Researcher: The target is a DUF7793 domain-containing protein from a Gammaproteobacteria bacterium.

Target sequence: MDRLETDKLTLLVVEGKYLHLTIHSDEEITLEDVPAVVEFLDQFTEPVPILIERRGRYSISAAVQIAMYKGTKRRLKAVAYLERDYLDSLLTRIARVSYFQHTKVKSFYTREDAVEWLKSAFNSAPIEPGPHDRNTE

Starting nanobody, numbered sequentially: QVQLQESGGGLVQSGGSLRLSCAASRNSVILDYMGWYRQAPGNQRELVASILKGGETKYVDSVKGRFTISRDIAENTVYLQMNSLNPEDTAVYYCKGVLAGFLGNQDYWGKGTQVTVSS

Modeller: All structures and effects here come from computational prediction, not from measurement.

Researcher: The first trial makes L52V in the nanobody's CDR2 and G101Q in CDR3. What happens?

Modeller: Leu52 rests on target Leu90, and Gly101 grazes target Gln65, Ala95 and Tyr99. The pair is predicted to impair binding, so the starting design remains the current lead. No reliable pose emerges. Valine may reach too little of the surface, or glutamine may crowd the loop.

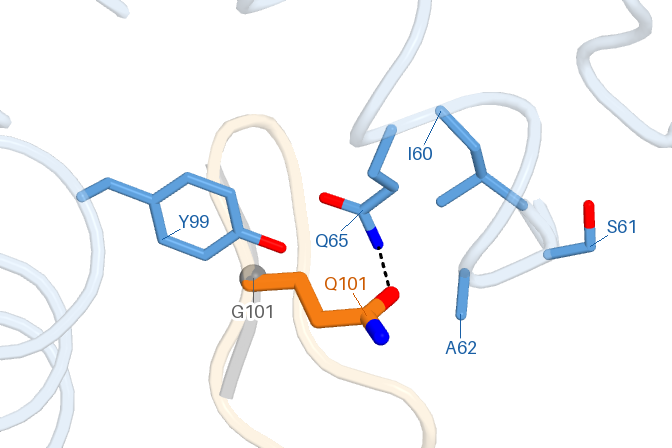
G101Q near target Gln65 and Tyr99, with the old side chain gray, the new one orange and target residues blue. Each close-up shows one of several predicted models, with close polar atoms joined by dashes; the description keeps to bonds found in a majority of the models.

Researcher: What about L99Q and G104M, both in CDR3?

Modeller: Leu99 has no steady contact, while Gly104 hydrogen-bonds through its backbone to target Gln65. These edits are predicted to improve binding, and both enter the current lead. Met104 keeps that bond and packs against target Tyr58 and Ile60, though binder Leu103 loses Ile60. Gln99 only brushes target Ala62. Methionine's added hydrophobic contact is the likelier cause, but it is not isolated.

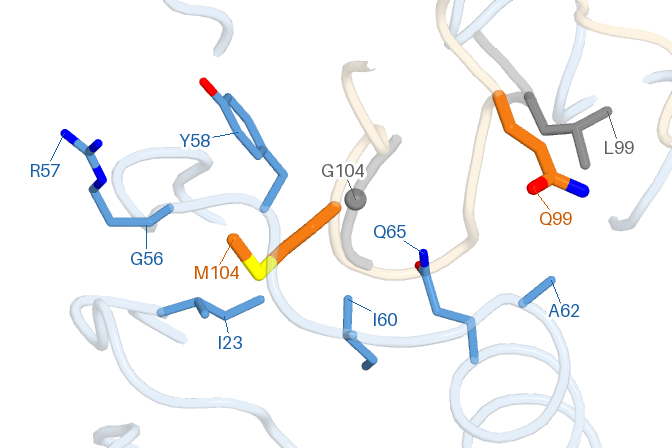
G104M and L99Q with target Tyr58, Ile60, Ala62 and Gln65.

Researcher: And L52R with F102L?

Modeller: Leu52 touches target Leu90. Phe102, in CDR3, sits among target Ile52, Met68, Tyr69, Leu76, Tyr99 and Phe100, with backbone hydrogen bonds to Gln65 and Tyr81. The variant is predicted to impair binding severely and is dropped. Its pose is uncertain. A charge against a hydrophobic patch and a smaller residue in the pocket could each be responsible.

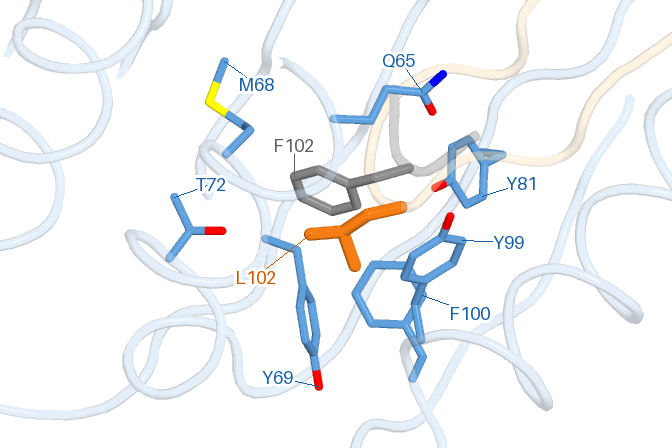
F102L among target Met68, Tyr69, Tyr99 and Phe100.

Researcher: How do V29W in CDR1 and Q106L in CDR3 fare?

Modeller: Val29 makes no lasting contact, and Gln106 hydrogen-bonds to the backbone of target Ile60. Together the edits are predicted to improve binding, and both are carried forward. Leu106 packs on target Ala62, while Trp29 finds no steady partner. Trading an exposed hydrogen bond for nonpolar packing may help, although an indirect effect of tryptophan is possible.

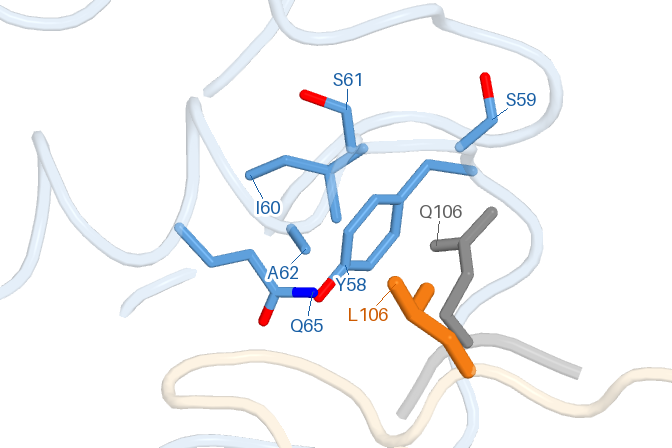
Q106L beside target Ile60, Ser61 and Ala62.

Researcher: What does L106F do alone?

Modeller: It replaces the leucine lying against target Ala62. This is predicted to impair binding sharply, so leucine stays. The complex cannot be placed with confidence. Both residues are hydrophobic, which suggests that the rigid ring is the wrong size or shape for this spot.

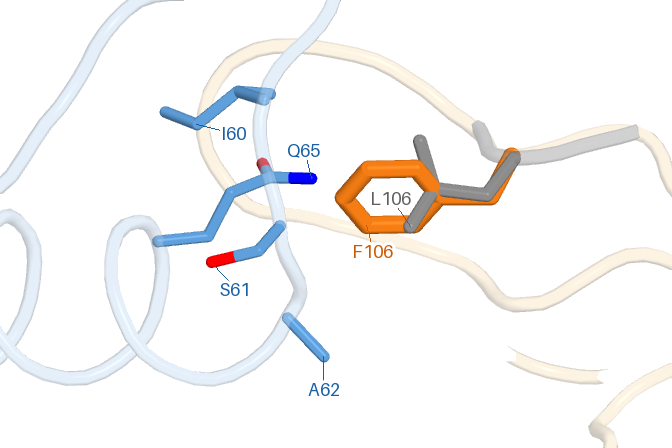
L106F near target Ser61, Ala62 and Gln65.

Researcher: Suppose D32W in CDR1 joins F102L and M104W.

Modeller: Asp32 lies against target Ile94, Phe102 occupies the pocket around target Met68 and Tyr69, and Met104 covers target Tyr58 and Ile60. The trio is predicted to impair binding greatly, and none is kept. With no dependable pose, crowding by either tryptophan cannot be separated from loss of the phenyl ring.

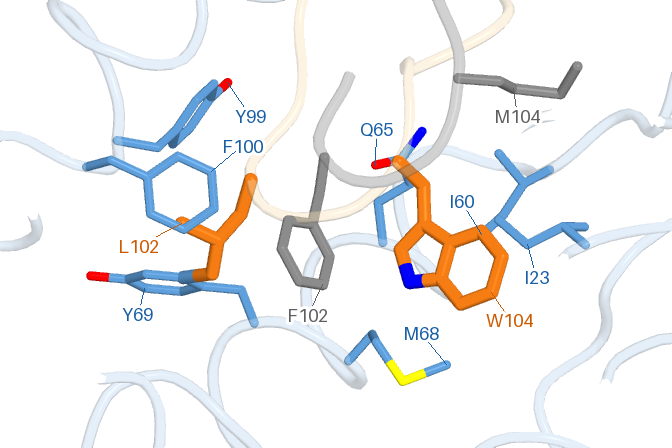
F102L and M104W with target Ile60, Met68, Tyr69 and Phe100.

Researcher: What comes of D32A and L52D?

Modeller: Asp32 contacts target Ile94, and Leu52 now spans target Leu90 and Ile94. The edits are predicted to impair binding and are set aside. Ala32 merely skims target Ala95 and Ser98, and Asp52 has no steady contact. Binder Tyr33, Ala100 and Gly101 also lose their contacts with target Leu87, Leu91 and Arg54, respectively. Removing cover from this hydrophobic helix face probably loosens the neighbouring contacts.

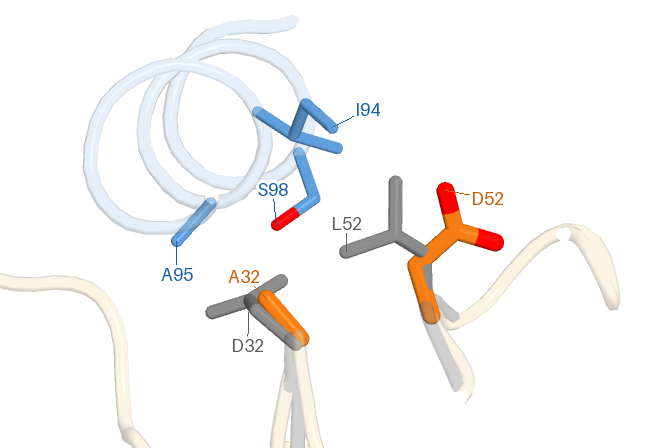
D32A and L52D near target Ile94, Ala95 and Ser98, with the old binder laid onto the new pose.

Researcher: And the adjacent edits F102L and L103P?

Modeller: Phe102 fills its pocket, while Leu103 packs on target Ile52 and Met68 and bonds through its backbone to Gln65. This trial is predicted to impair binding heavily, leaving the current lead in place. No trustworthy pose results. Proline lacks an amide hydrogen and restricts the backbone, which could disturb the loop's bonding on top of any cost at 102.

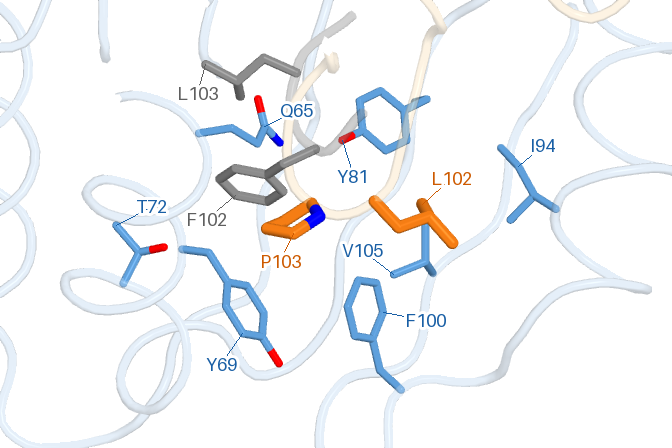
F102L and L103P with target Gln65, Tyr69, Tyr81 and Phe100.

Researcher: How about L52A with F102I?

Modeller: Leu52 covers target Leu90 and Ile94, and Phe102 contacts target Met68, Tyr69 and their neighbours. Shrinking both is predicted to impair binding markedly, so neither edit survives. The pose is again unresolved, perhaps because two separate patches lose hydrophobic bulk at once.

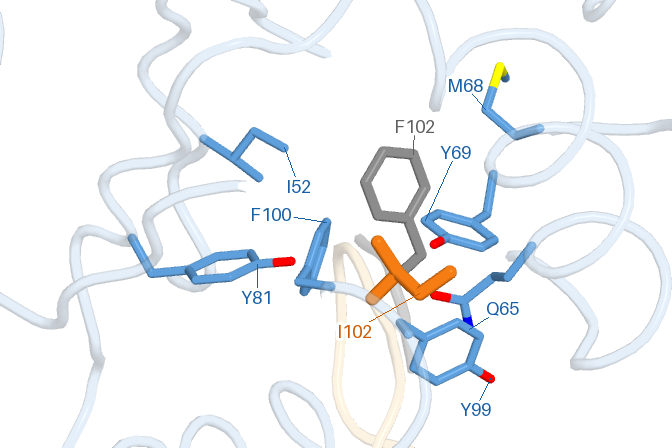
F102I among target Ile52, Met68, Tyr69 and Phe100, with the variant laid onto the earlier design's pose.

Researcher: What happens with G101E and L106R?

Modeller: The backbone of Gly101 hydrogen-bonds to target Arg54, and Leu106 rests on target Ala62. The pair is predicted to impair binding by a wide margin and is discarded. Glu101 lies against target Ala62 and Gln65 without the Arg54 bond, and Arg106 only grazes target Ile60, Ser61, Ala62 and Gln65. Neither charge gains a salt bridge, and the loop may need glycine's small size or flexibility.

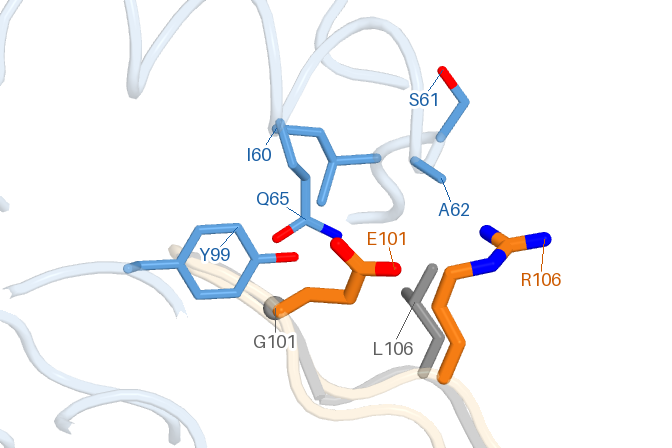
G101E and L106R near target Ile60, Ala62 and Gln65.

Researcher: What about W29F with M104G?

Modeller: Trp29 has no stable contact, while Met104 packs on target Tyr58 and Ile60. The combination is predicted to impair binding, so both old residues stay. Phe29 also lacks a partner, and Gly104 keeps only the backbone bond to target Gln65. Binder Leu103 regains target Ile60 and other packing appears, but Gly101 loses target Arg54. These shifts apparently do not make up for methionine, though position 29 may contribute.

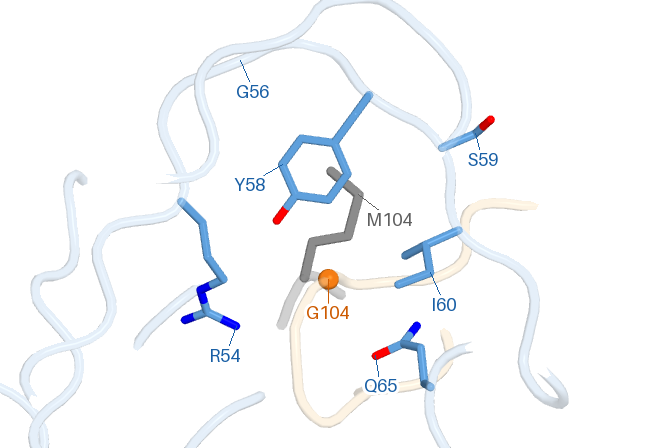
M104G beside target Tyr58, Ile60 and Gln65.

Researcher: And L52I by itself?

Modeller: Binder Leu52 sits against target Leu90 and Ile94. Its isomer is predicted to improve binding and joins the current lead. Binder Ile52 touches the same residues, so the contacts do not explain the gain. Isoleucine's branching may fit more snugly or steady the local backbone.

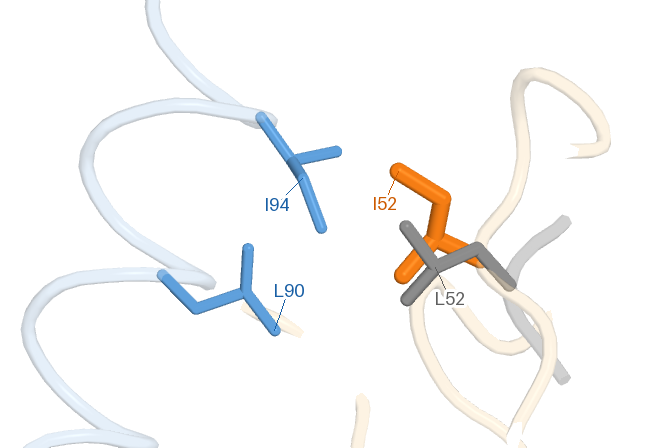
L52I against target Leu90 and Ile94.

Researcher: How does K58N in CDR2 fare with V98I and Q99L in CDR3?

Modeller: Lys58 brushes target Tyr86, Val98 packs on target Leu91, and Gln99 grazes target Ala62. The set is predicted to improve binding, and all three are adopted. Ile98 reaches target Leu87 as well as Leu91, and binder Trp29 now packs on target Ile66. Asn58 has no steady contact, and the restored Leu99 still just skims Ala62. Wider hydrophobic coverage is a plausible cause, but no single edit can take the credit.

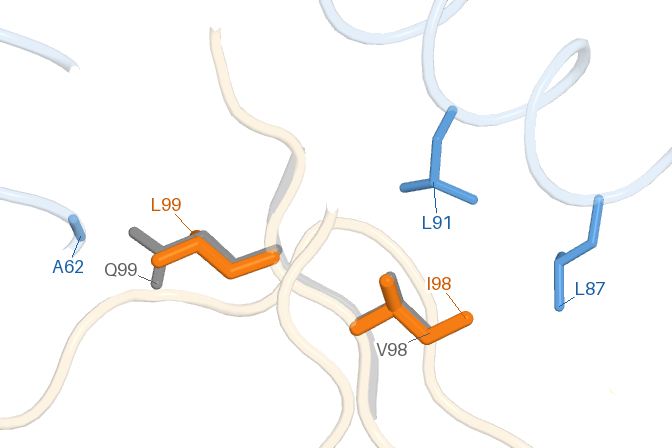
V98I and Q99L with target Ala62, Leu87 and Leu91.

Researcher: What does F102L do on its own?

Modeller: Phe102 contacts target Ile52, Met68, Tyr69, Leu76, Tyr99 and Phe100. This single edit is predicted to impair binding severely, so phenylalanine stays. Leu102 keeps the backbone bonds to target Gln65 and Tyr81 but loses target Ile52, Leu76 and Tyr99. Binder Ala100 leaves target Leu91, and Leu103 switches a backbone bond from target Arg54 to Tyr58. Leucine seems to underfill the pocket, which may help explain the earlier trials containing it.

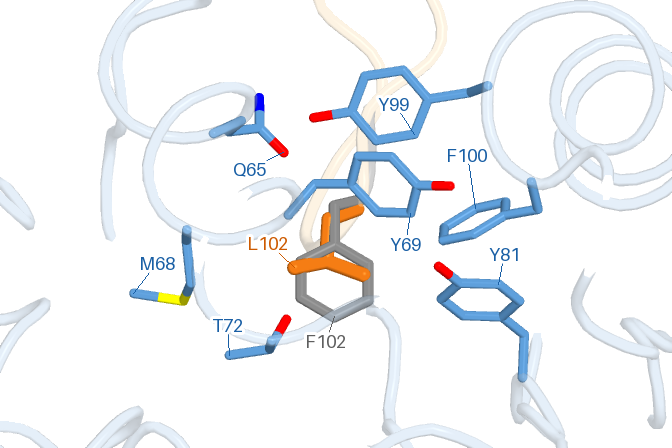
F102L with target Met68, Tyr69, Tyr81, Tyr99 and Phe100.

Researcher: And D32L together with F102E?

Modeller: Asp32 rests on target Ile94, and Phe102 sits in its largely nonpolar pocket. These edits are predicted to impair binding drastically and are not retained. No credible pose forms. Burying a carboxylate there would probably be costly, so this says little about leucine at 32.

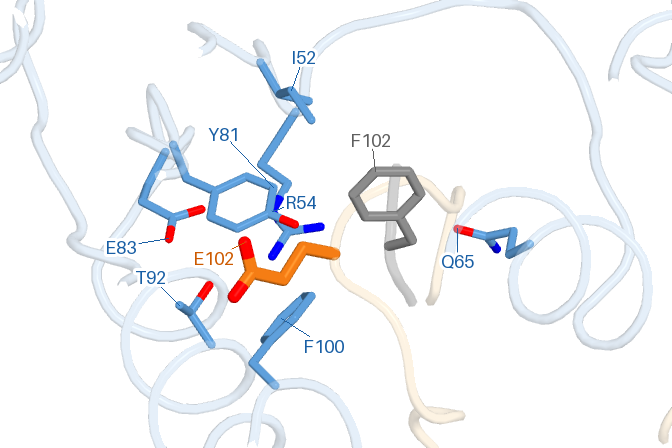
F102E near target Ile52, Arg54, Tyr81 and Phe100, with the variant laid onto the earlier design's pose.

Researcher: What follows from W29S, M104G and L106Q?

Modeller: Trp29 packs on target Ala62 and Ile66, Met104 on Tyr58 and Ile60, and Leu106 on Ala62. Replacing all three is predicted to impair binding greatly, and the current lead stands. Ser29 hardly reaches Ala62, Gly104 keeps just its bond to target Gln65, and Gln106 moves to target Ser59 and Ile60, hydrogen-bonding to the latter's backbone. Binder Leu103 gains contacts, but it and Gly101 both lose their bonds to target Arg54. The lost hydrophobic cover likely outweighs the new interactions.

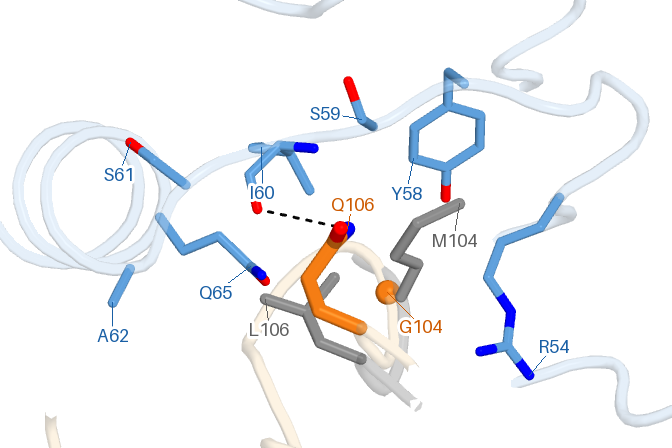
L106Q and M104G with target Tyr58, Ser59, Ile60 and Ala62.

Researcher: How about I52V with K96F at the base of CDR3?

Modeller: Binder Ile52 spans target Leu90 and Ile94, and Lys96 lightly touches target Leu87. The pair is predicted to impair binding strongly and is rejected. Val52 holds Ile94 but loses Leu90, and Phe96 makes no steady contact. Valine may be too short, although phenylalanine could also disturb the loop's base.

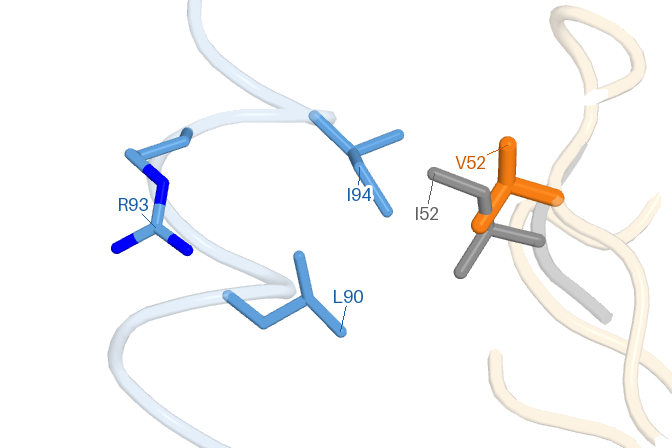
I52V near target Leu90, Arg93 and Ile94.

Researcher: And F102I alone?

Modeller: It replaces the ring seated among target Ile52, Met68, Tyr69, Leu76, Tyr99 and Phe100. The edit is predicted to impair binding sharply and is not kept. Ile102 preserves both backbone bonds and packs on target Gln65, Met68, Tyr69 and Phe100, but misses the same three residues as leucine. Hydrophobicity alone appears insufficient without the ring's reach and flat shape.

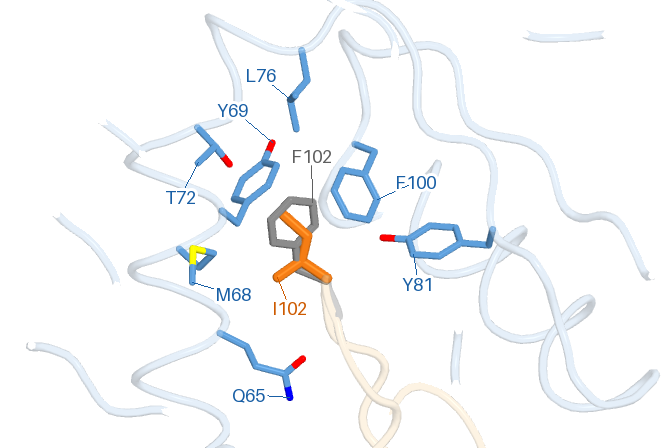
F102I among target Gln65, Met68, Tyr69 and Phe100.

Researcher: Which design is best overall?

Modeller: The one carrying V29W, L52I, K58N, V98I, G104M and Q106L. Together these are predicted to improve binding greatly over the start, with a confidently modelled interface.

Final sequence: QVQLQESGGGLVQSGGSLRLSCAASRNSWILDYMGWYRQAPGNQRELVASIIKGGETNYVDSVKGRFTISRDIAENTVYLQMNSLNPEDTAVYYCKGILAGFLMNLDYWGKGTQVTVSS

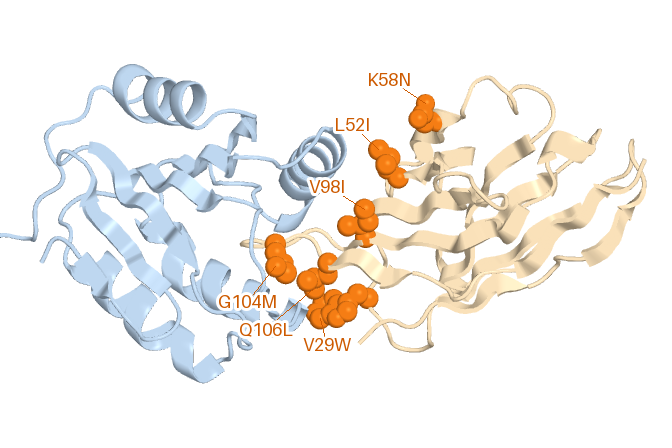
The final complex, with the target pale blue, the binder pale orange and side chains that differ from the start as orange spheres.

Researcher: So what does this target want from a binder?

Modeller: The predictions favor a CDR3 that places Phe102 in the pocket around target Met68, Tyr69 and Phe100, with Leu103 alongside and backbone bonds to target Arg54, Gln65 and Tyr81. Around it, they favor glycine at 101, methionine at 104 over target Tyr58 and Ile60, leucine at 106 against target Ala62, and possibly tryptophan at 29 by target Ile66.

The target helix bearing Leu87, Leu90, Leu91 and Ile94 suits isoleucine at binder positions 52 and 98, supported by Asp32, Tyr33 and Ala100. Polar contacts complete the modelled interface, with binder Glu56 forming a salt bridge to target Arg93 and Asn105 hydrogen-bonding to target Asp88.

The clearest things to avoid are leucine or isoleucine at 102 and phenylalanine at 106. On weaker evidence from combined edits, the predictions also disfavor short or charged residues at 52, larger ones at 101, proline at 103, glycine at 104 and polar residues at 106.